# Reading a nanobody interface on a NUDIX protein

The target is a NUDIX domain-containing protein from a Dehalococcoidia bacterium, and the binder is a nanobody.

Target sequence: MLPVLRLAPRGVEAGAGGDPGDADGMTDPEGLAREGEAYEFRDERSQDWLLSWHSPELPPPEGTRHGSDGICFTPDGSVVLVTQQGTAWEYPGGRPEGDEEWRATLVREVLEEACAVVRSATLLGYSRSVCLKGEEAGLVLVRALWCADVGLKPWRPQHETTGRMVVHPEEVLGRVRNTCEPIDRRAFHEALVARGLA

Starting nanobody: EVQLVESGGGLVQPGGSLRLSCVGSGRTSDILLTGWYRQAPGQEPEFLARILNTGSTKYADSVKGRFTISRDLAKSTVYLQMDYLKPEDTAVYYCNAVTAYSTEFAWGQGTQVTVSS

The site spans target strands and nearby loops, mixing acidic residues (E40, D48, E62), hydrophobic ones (L50, V130, L132) and the basic R128. Numbering runs sequentially along each chain rather than by an antibody scheme. All structures and binding outcomes here come from computation, not measurement.

Each trial alters the working design, the best one so far, which is initially the starting nanobody.

## The CDR3 and CDR2 binding loops

Trial 1. What does S102L do in CDR3?

Result: It is predicted to impair binding greatly. The binder's S102 makes a backbone hydrogen bond with target R128, and the variant cannot be placed reliably. A bulky leucine may disturb the loop shape behind that bond.

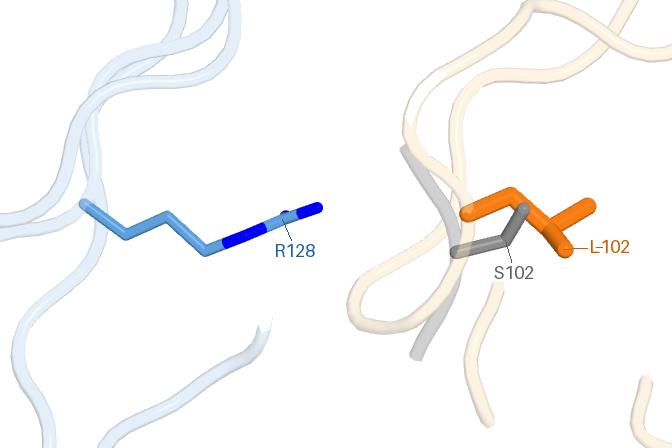
S102L is shown near target R128, with the old side chain gray, the new one orange and target residues blue. In every panel, a dashed line is a polar contact in that particular model; only those that persist from model to model count as bonds in the text.

Trial 2. How does N53D in CDR2 fare?

Result: Predicted binding is severely impaired. The binder's N53 hydrogen-bonds to the backbone of target G36 and A38. No dependable model of the variant emerges, but aspartate lacks asparagine's donor group and brings negative charge near target E37, and either could matter.

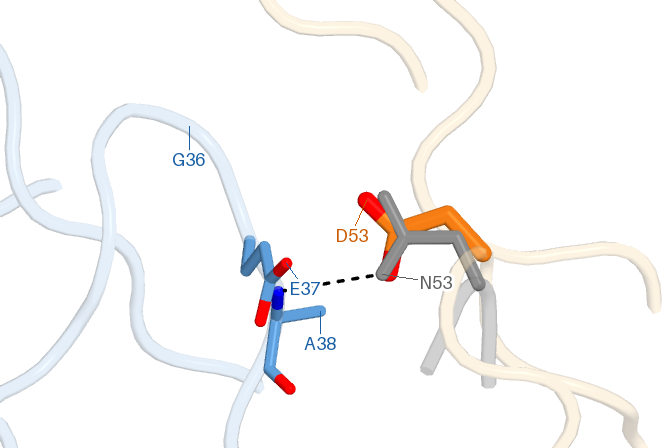
N53D is shown with target G36, E37 and A38.

Trial 3. What follows from T54E in CDR2 together with T99S in CDR3?

Result: The pair is predicted to impair binding sharply. The binder's T54 rests against target E37, while its T99 makes a backbone hydrogen bond with target R128. Repulsion between glutamates is plausible, but the new contacts are uncertain and neither change is tested alone.

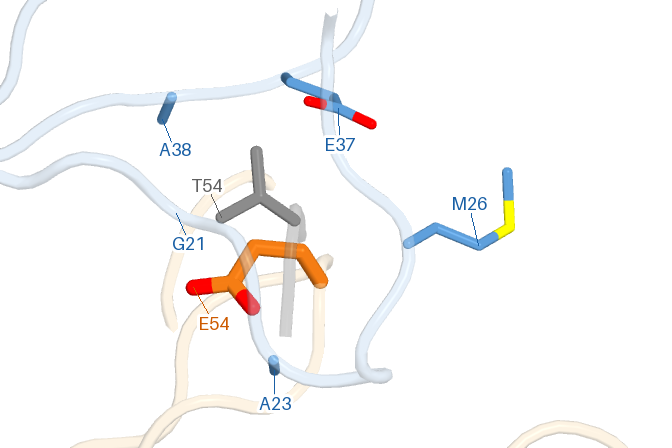
T54E is shown with target A23, M26, E37 and A38.

Trial 4. What is the effect of L52P in CDR2?

Result: It is predicted to improve binding and joins the working design. Leucine only grazes target A38, Y39, E40 and L50, and proline does likewise except for Y39. The binder shifts, however, and its R50 gains a salt bridge to target D48 and packing against target E40 and L132. Proline's constrained backbone may help by repositioning its neighbors.

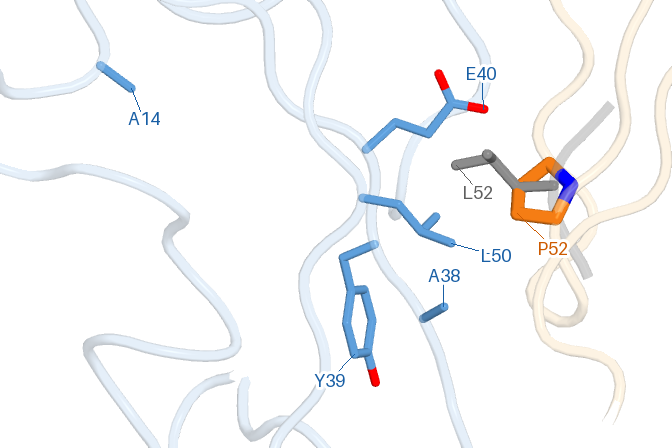
L52P is shown with target A38, Y39, E40 and L50.

## CDR1 and the target's strands

Trial 5. How does L33G in CDR1 affect the design?

Result: Modelled binding is greatly impaired. The binder's L33 lies against target L50, and the variant's placement is unresolved. Glycine offers no side chain for this hydrophobic contact and may also loosen the loop.

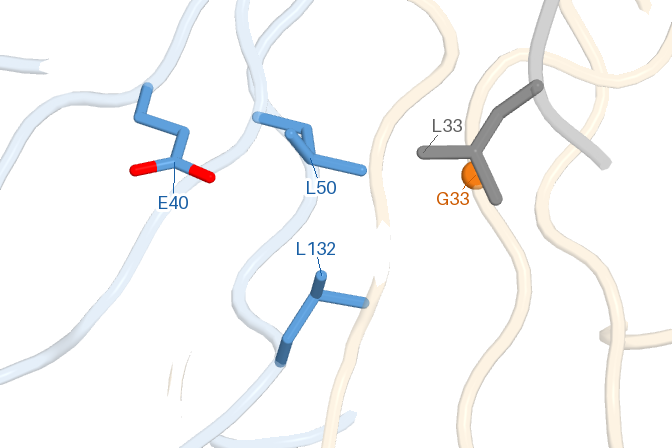
L33G is shown with target E40, L50 and L132.

Trial 6. What about L32I, one position earlier?

Result: This change is predicted to impair binding severely. The binder's L32 sits against target A38, whereas isoleucine yields no trustworthy arrangement. The residues are equal in size, so branching closer to the backbone may be the difficulty.

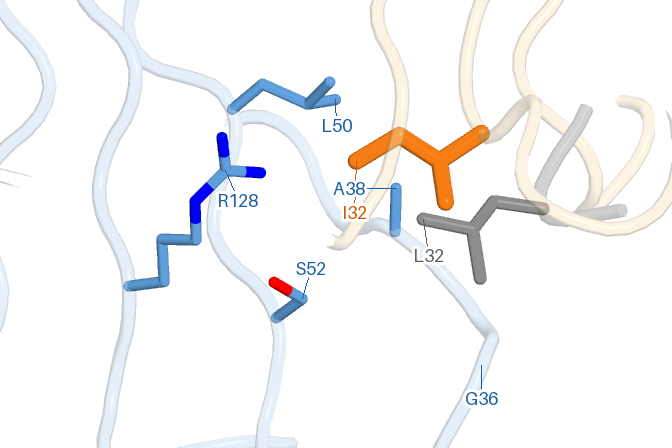
L32I is shown with target G36, A38, L50, S52 and R128.

Trial 7. What does L32Y do at the same position?

Result: It is predicted to impair binding. Tyrosine keeps leucine's contact with target A38 and also reaches target G36, S52 and H54 as the binder moves. The broader contact does not explain the loss, though accommodating the ring may compromise the overall fit.

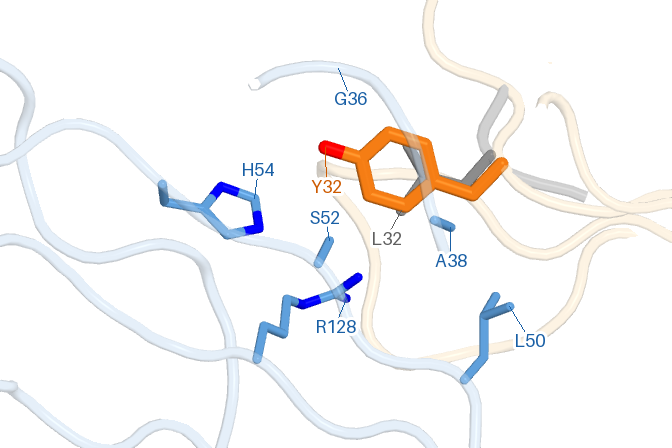
L32Y is shown with target G36, A38, S52 and H54.

## Around target E40, D48 and R128

Trial 8. What happens with R50Y in CDR2?

Result: Predicted binding is heavily impaired. The binder's R50 forms salt bridges with target E40 and D48 and lies against target E40 and L132. Tyrosine's contacts cannot be assigned, but a neutral ring cannot replace the charge pairing, which probably contributes.

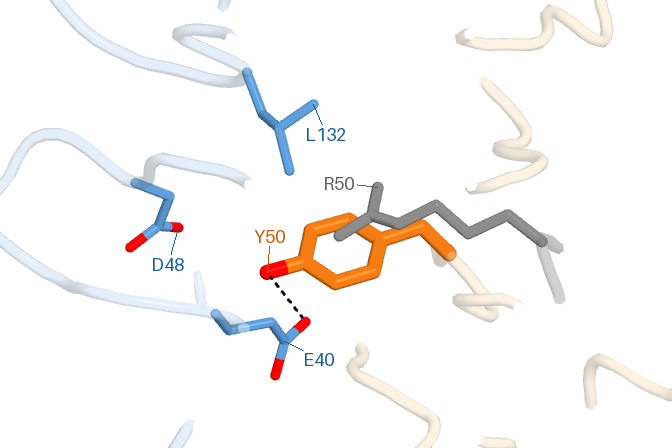
R50Y is shown with target E40, D48 and L132.

Trial 9. How does A100E in CDR3 fare?

Result: The change is predicted to impair binding. Alanine and glutamate each only brush target R128, so the opposite charges produce no salt bridge. The binder shifts, but the contacts offer no clear cause for the loss.

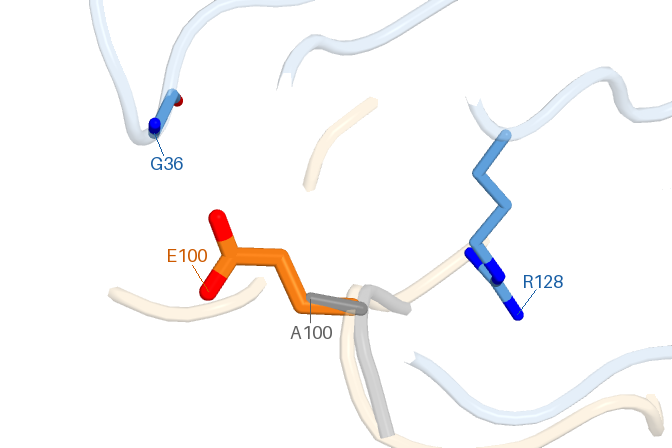
A100E is shown with target G36 and R128.

Trial 10. What comes of combining L32Q in CDR1 with S56I in CDR2?

Result: Together they are predicted to improve binding greatly, and both enter the working design. Where leucine leaned on target A38, glutamine hydrogen-bonds to target S52, R128 and the backbone of G36. Binder position 56 trades a faint contact with target E40 for packing against target G18.

As the binder resettles, its P52 meets target A38 more closely, its A100 gains a backbone-to-backbone hydrogen bond with target E62, and its V98 loses packing with target V130. Glutamine's amide appears to suit its polar surroundings, but neither change is isolated.

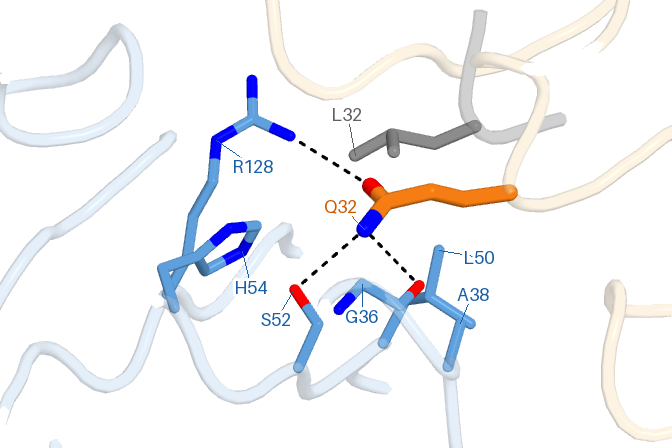
L32Q is shown with target G36, A38, S52 and R128.

Trial 11. What does R50P do in CDR2?

Result: It is predicted to impair binding drastically. Proline cannot reproduce arginine's salt bridges to target E40 and D48, and it is unlikely to reach target L132. It may also distort the backbone, although the variant's geometry remains uncertain.

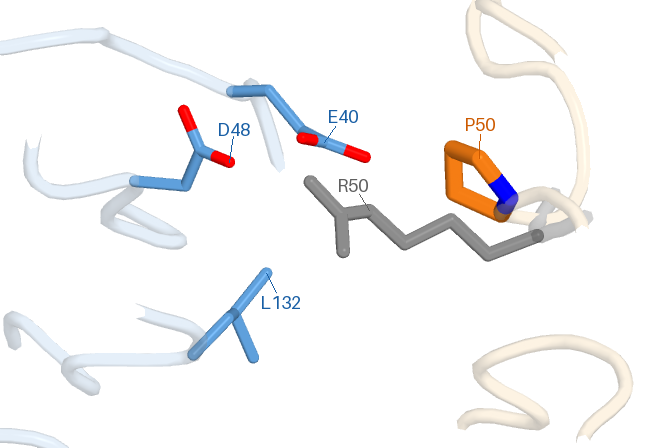
R50P is laid onto the earlier design's pose, with target E40, D48 and L132.

Trial 12. How do R50S in CDR2 and Y101W in CDR3 fare together?

Result: Predicted binding is impaired. Serine only skims target E40, giving up arginine's salt bridges and packing. Tryptophan rests on target P61, whereas tyrosine had just a marginal contact with target E62. The binder moves, and its K58 pairs with target D48. These gains may cushion the loss of arginine, but the effects cannot be separated.

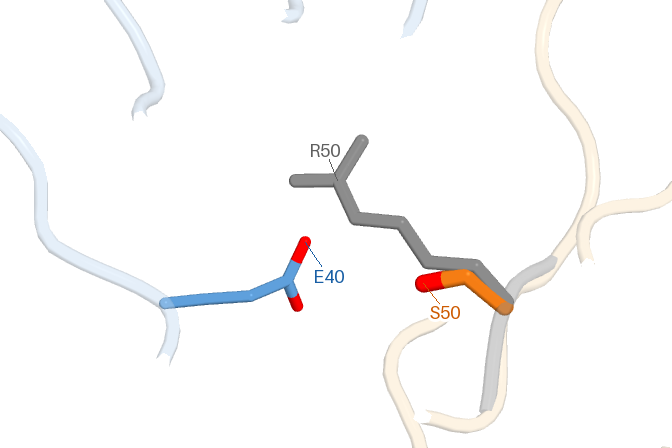
R50S is shown near target E40, with the old binder laid onto the new pose.

## CDR2 and the target's N-terminal region

Trial 13. What is the effect of I56H in CDR2?

Result: Predicted binding is essentially unchanged, and the working design keeps I56. Isoleucine contacts target G18, while histidine finds no lasting partner. That contact therefore seems dispensable, which hints, without proving it, that L32Q matters more in trial 10.

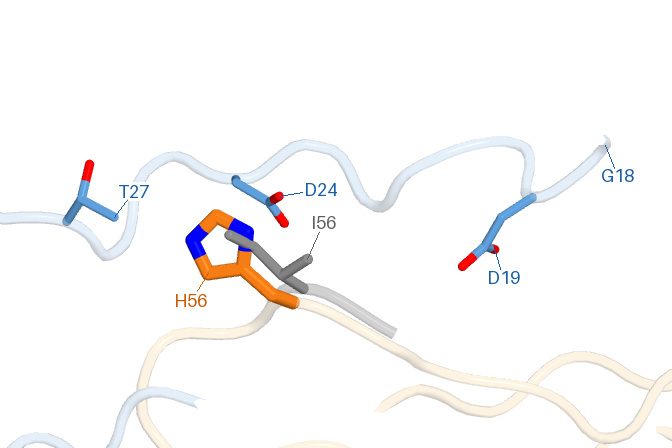
I56H is shown with target G18, D19, D24 and T27.

Trial 14. What follows from G55A and Y59N, both in CDR2?

Result: The combination is predicted to impair binding. The binder's G55 lightly touches target D22 and A23, and its Y59 grazes target D19. Neither replacement holds a stable contact, and the binder shifts so that its P52 loses packing with target A38. The loop may need glycine's flexibility, but either change could be responsible.

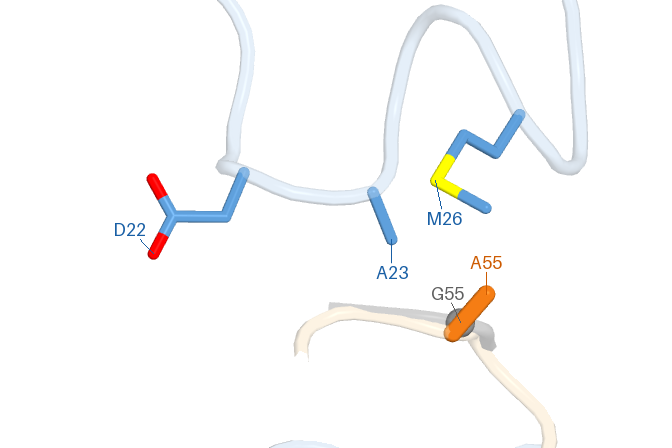
G55A is shown with target D22, A23 and M26.

## The center and rim of the interface

Trial 15. What happens with L33N in CDR1 plus N53S in CDR2?

Result: Modelled binding is severely impaired. The binder's L33 nestles against target L50 and L132, while its N53 contacts target E37 and hydrogen-bonds to the backbone of target G36 and A38. The variant has no reliable placement. Asparagine may be too polar for the leucine patch, serine too short for those bonds, or both.

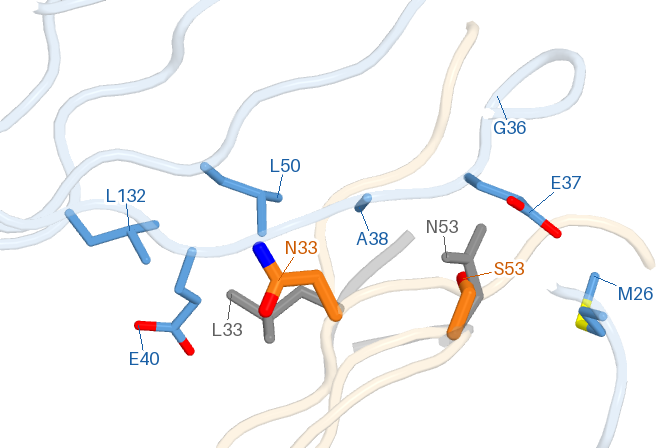
L33N and N53S are laid onto the earlier design's pose, with target G36, E37, A38, L50 and L132.

Trial 16. How does the design respond to R50L in CDR2 with A100L in CDR3?

Result: The pair is predicted to impair binding greatly. Leucine cannot supply arginine's salt bridges to target E40 and D48, and added bulk at binder position 100 might disturb its backbone bond with target E62. The new contacts are unresolved, as is each change's share of the loss.

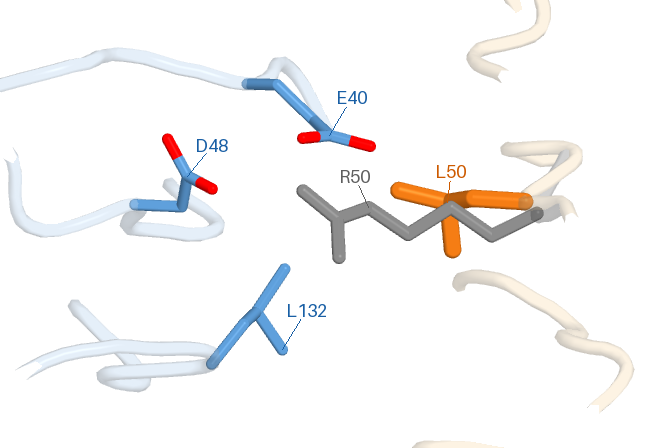
R50L is laid onto the earlier design's pose, with target E40, D48 and L132.

Trial 17. What does Y59S do in CDR2?

Result: It is predicted to leave binding about the same and is not carried forward. Tyrosine's slight contact with target D19 disappears. The binder's K58 gains a salt bridge with target D48 but also nears the like-charged target R42, and these effects may cancel.

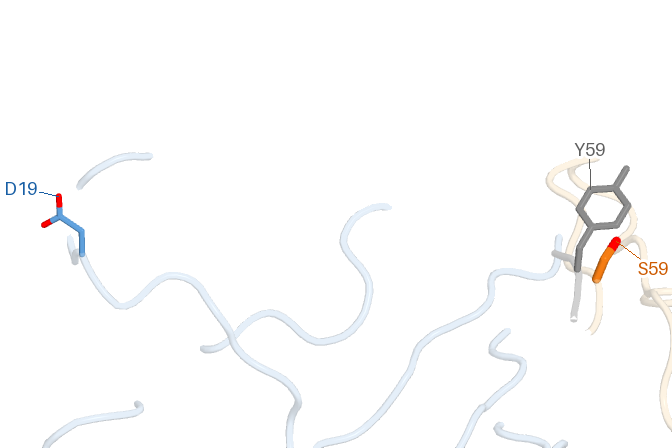
Y59S is shown with target D19.

## The whole interface

The best design overall comes from trial 10 and carries L32Q, L52P and S56I. It is predicted to bind far better than the starting nanobody, and its interface is modelled with confidence.

Final nanobody: EVQLVESGGGLVQPGGSLRLSCVGSGRTSDIQLTGWYRQAPGQEPEFLARIPNTGITKYADSVKGRFTISRDLAKSTVYLQMDYLKPEDTAVYYCNAVTAYSTEFAWGQGTQVTVSS

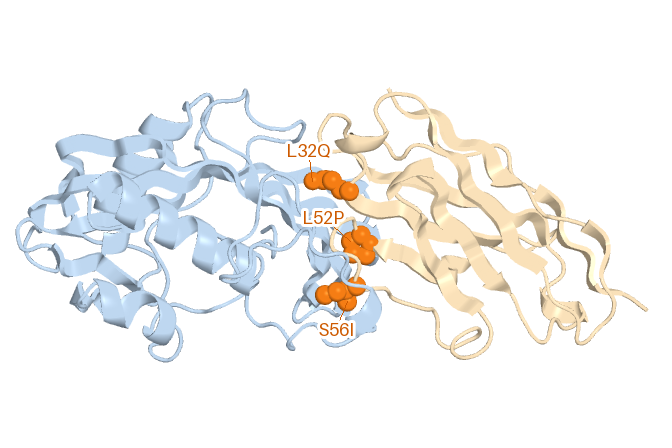
The final complex shows the target in pale blue and the binder in pale orange, with side chains that differ from the start as orange spheres.

In CDR1, the predictions favor glutamine at binder position 32, hydrogen-bonding to target G36, S52 and R128, though it is tested only alongside S56I. Next to it, they favor a hydrophobic leucine at 33 against target L50 and L132.

In CDR2, they favor arginine at 50 for target E40 and D48, proline at 52, and neutral, polar N53 and T54 along the target backbone around A38. Binder positions 56 and 59 appear more tolerant. In CDR3, the small T99, A100 and S102 support backbone hydrogen bonds with target R128 and E62. Untested contacts also join binder V98 to target L50, binder T103 to target E62 and V140, and framework R71 to target D24.

The predictions argue against removing the binder's R50, stripping the side chain from 33, placing isoleucine or tyrosine at 32, adding negative charge at 53 or 100, or putting a bulky leucine at 102.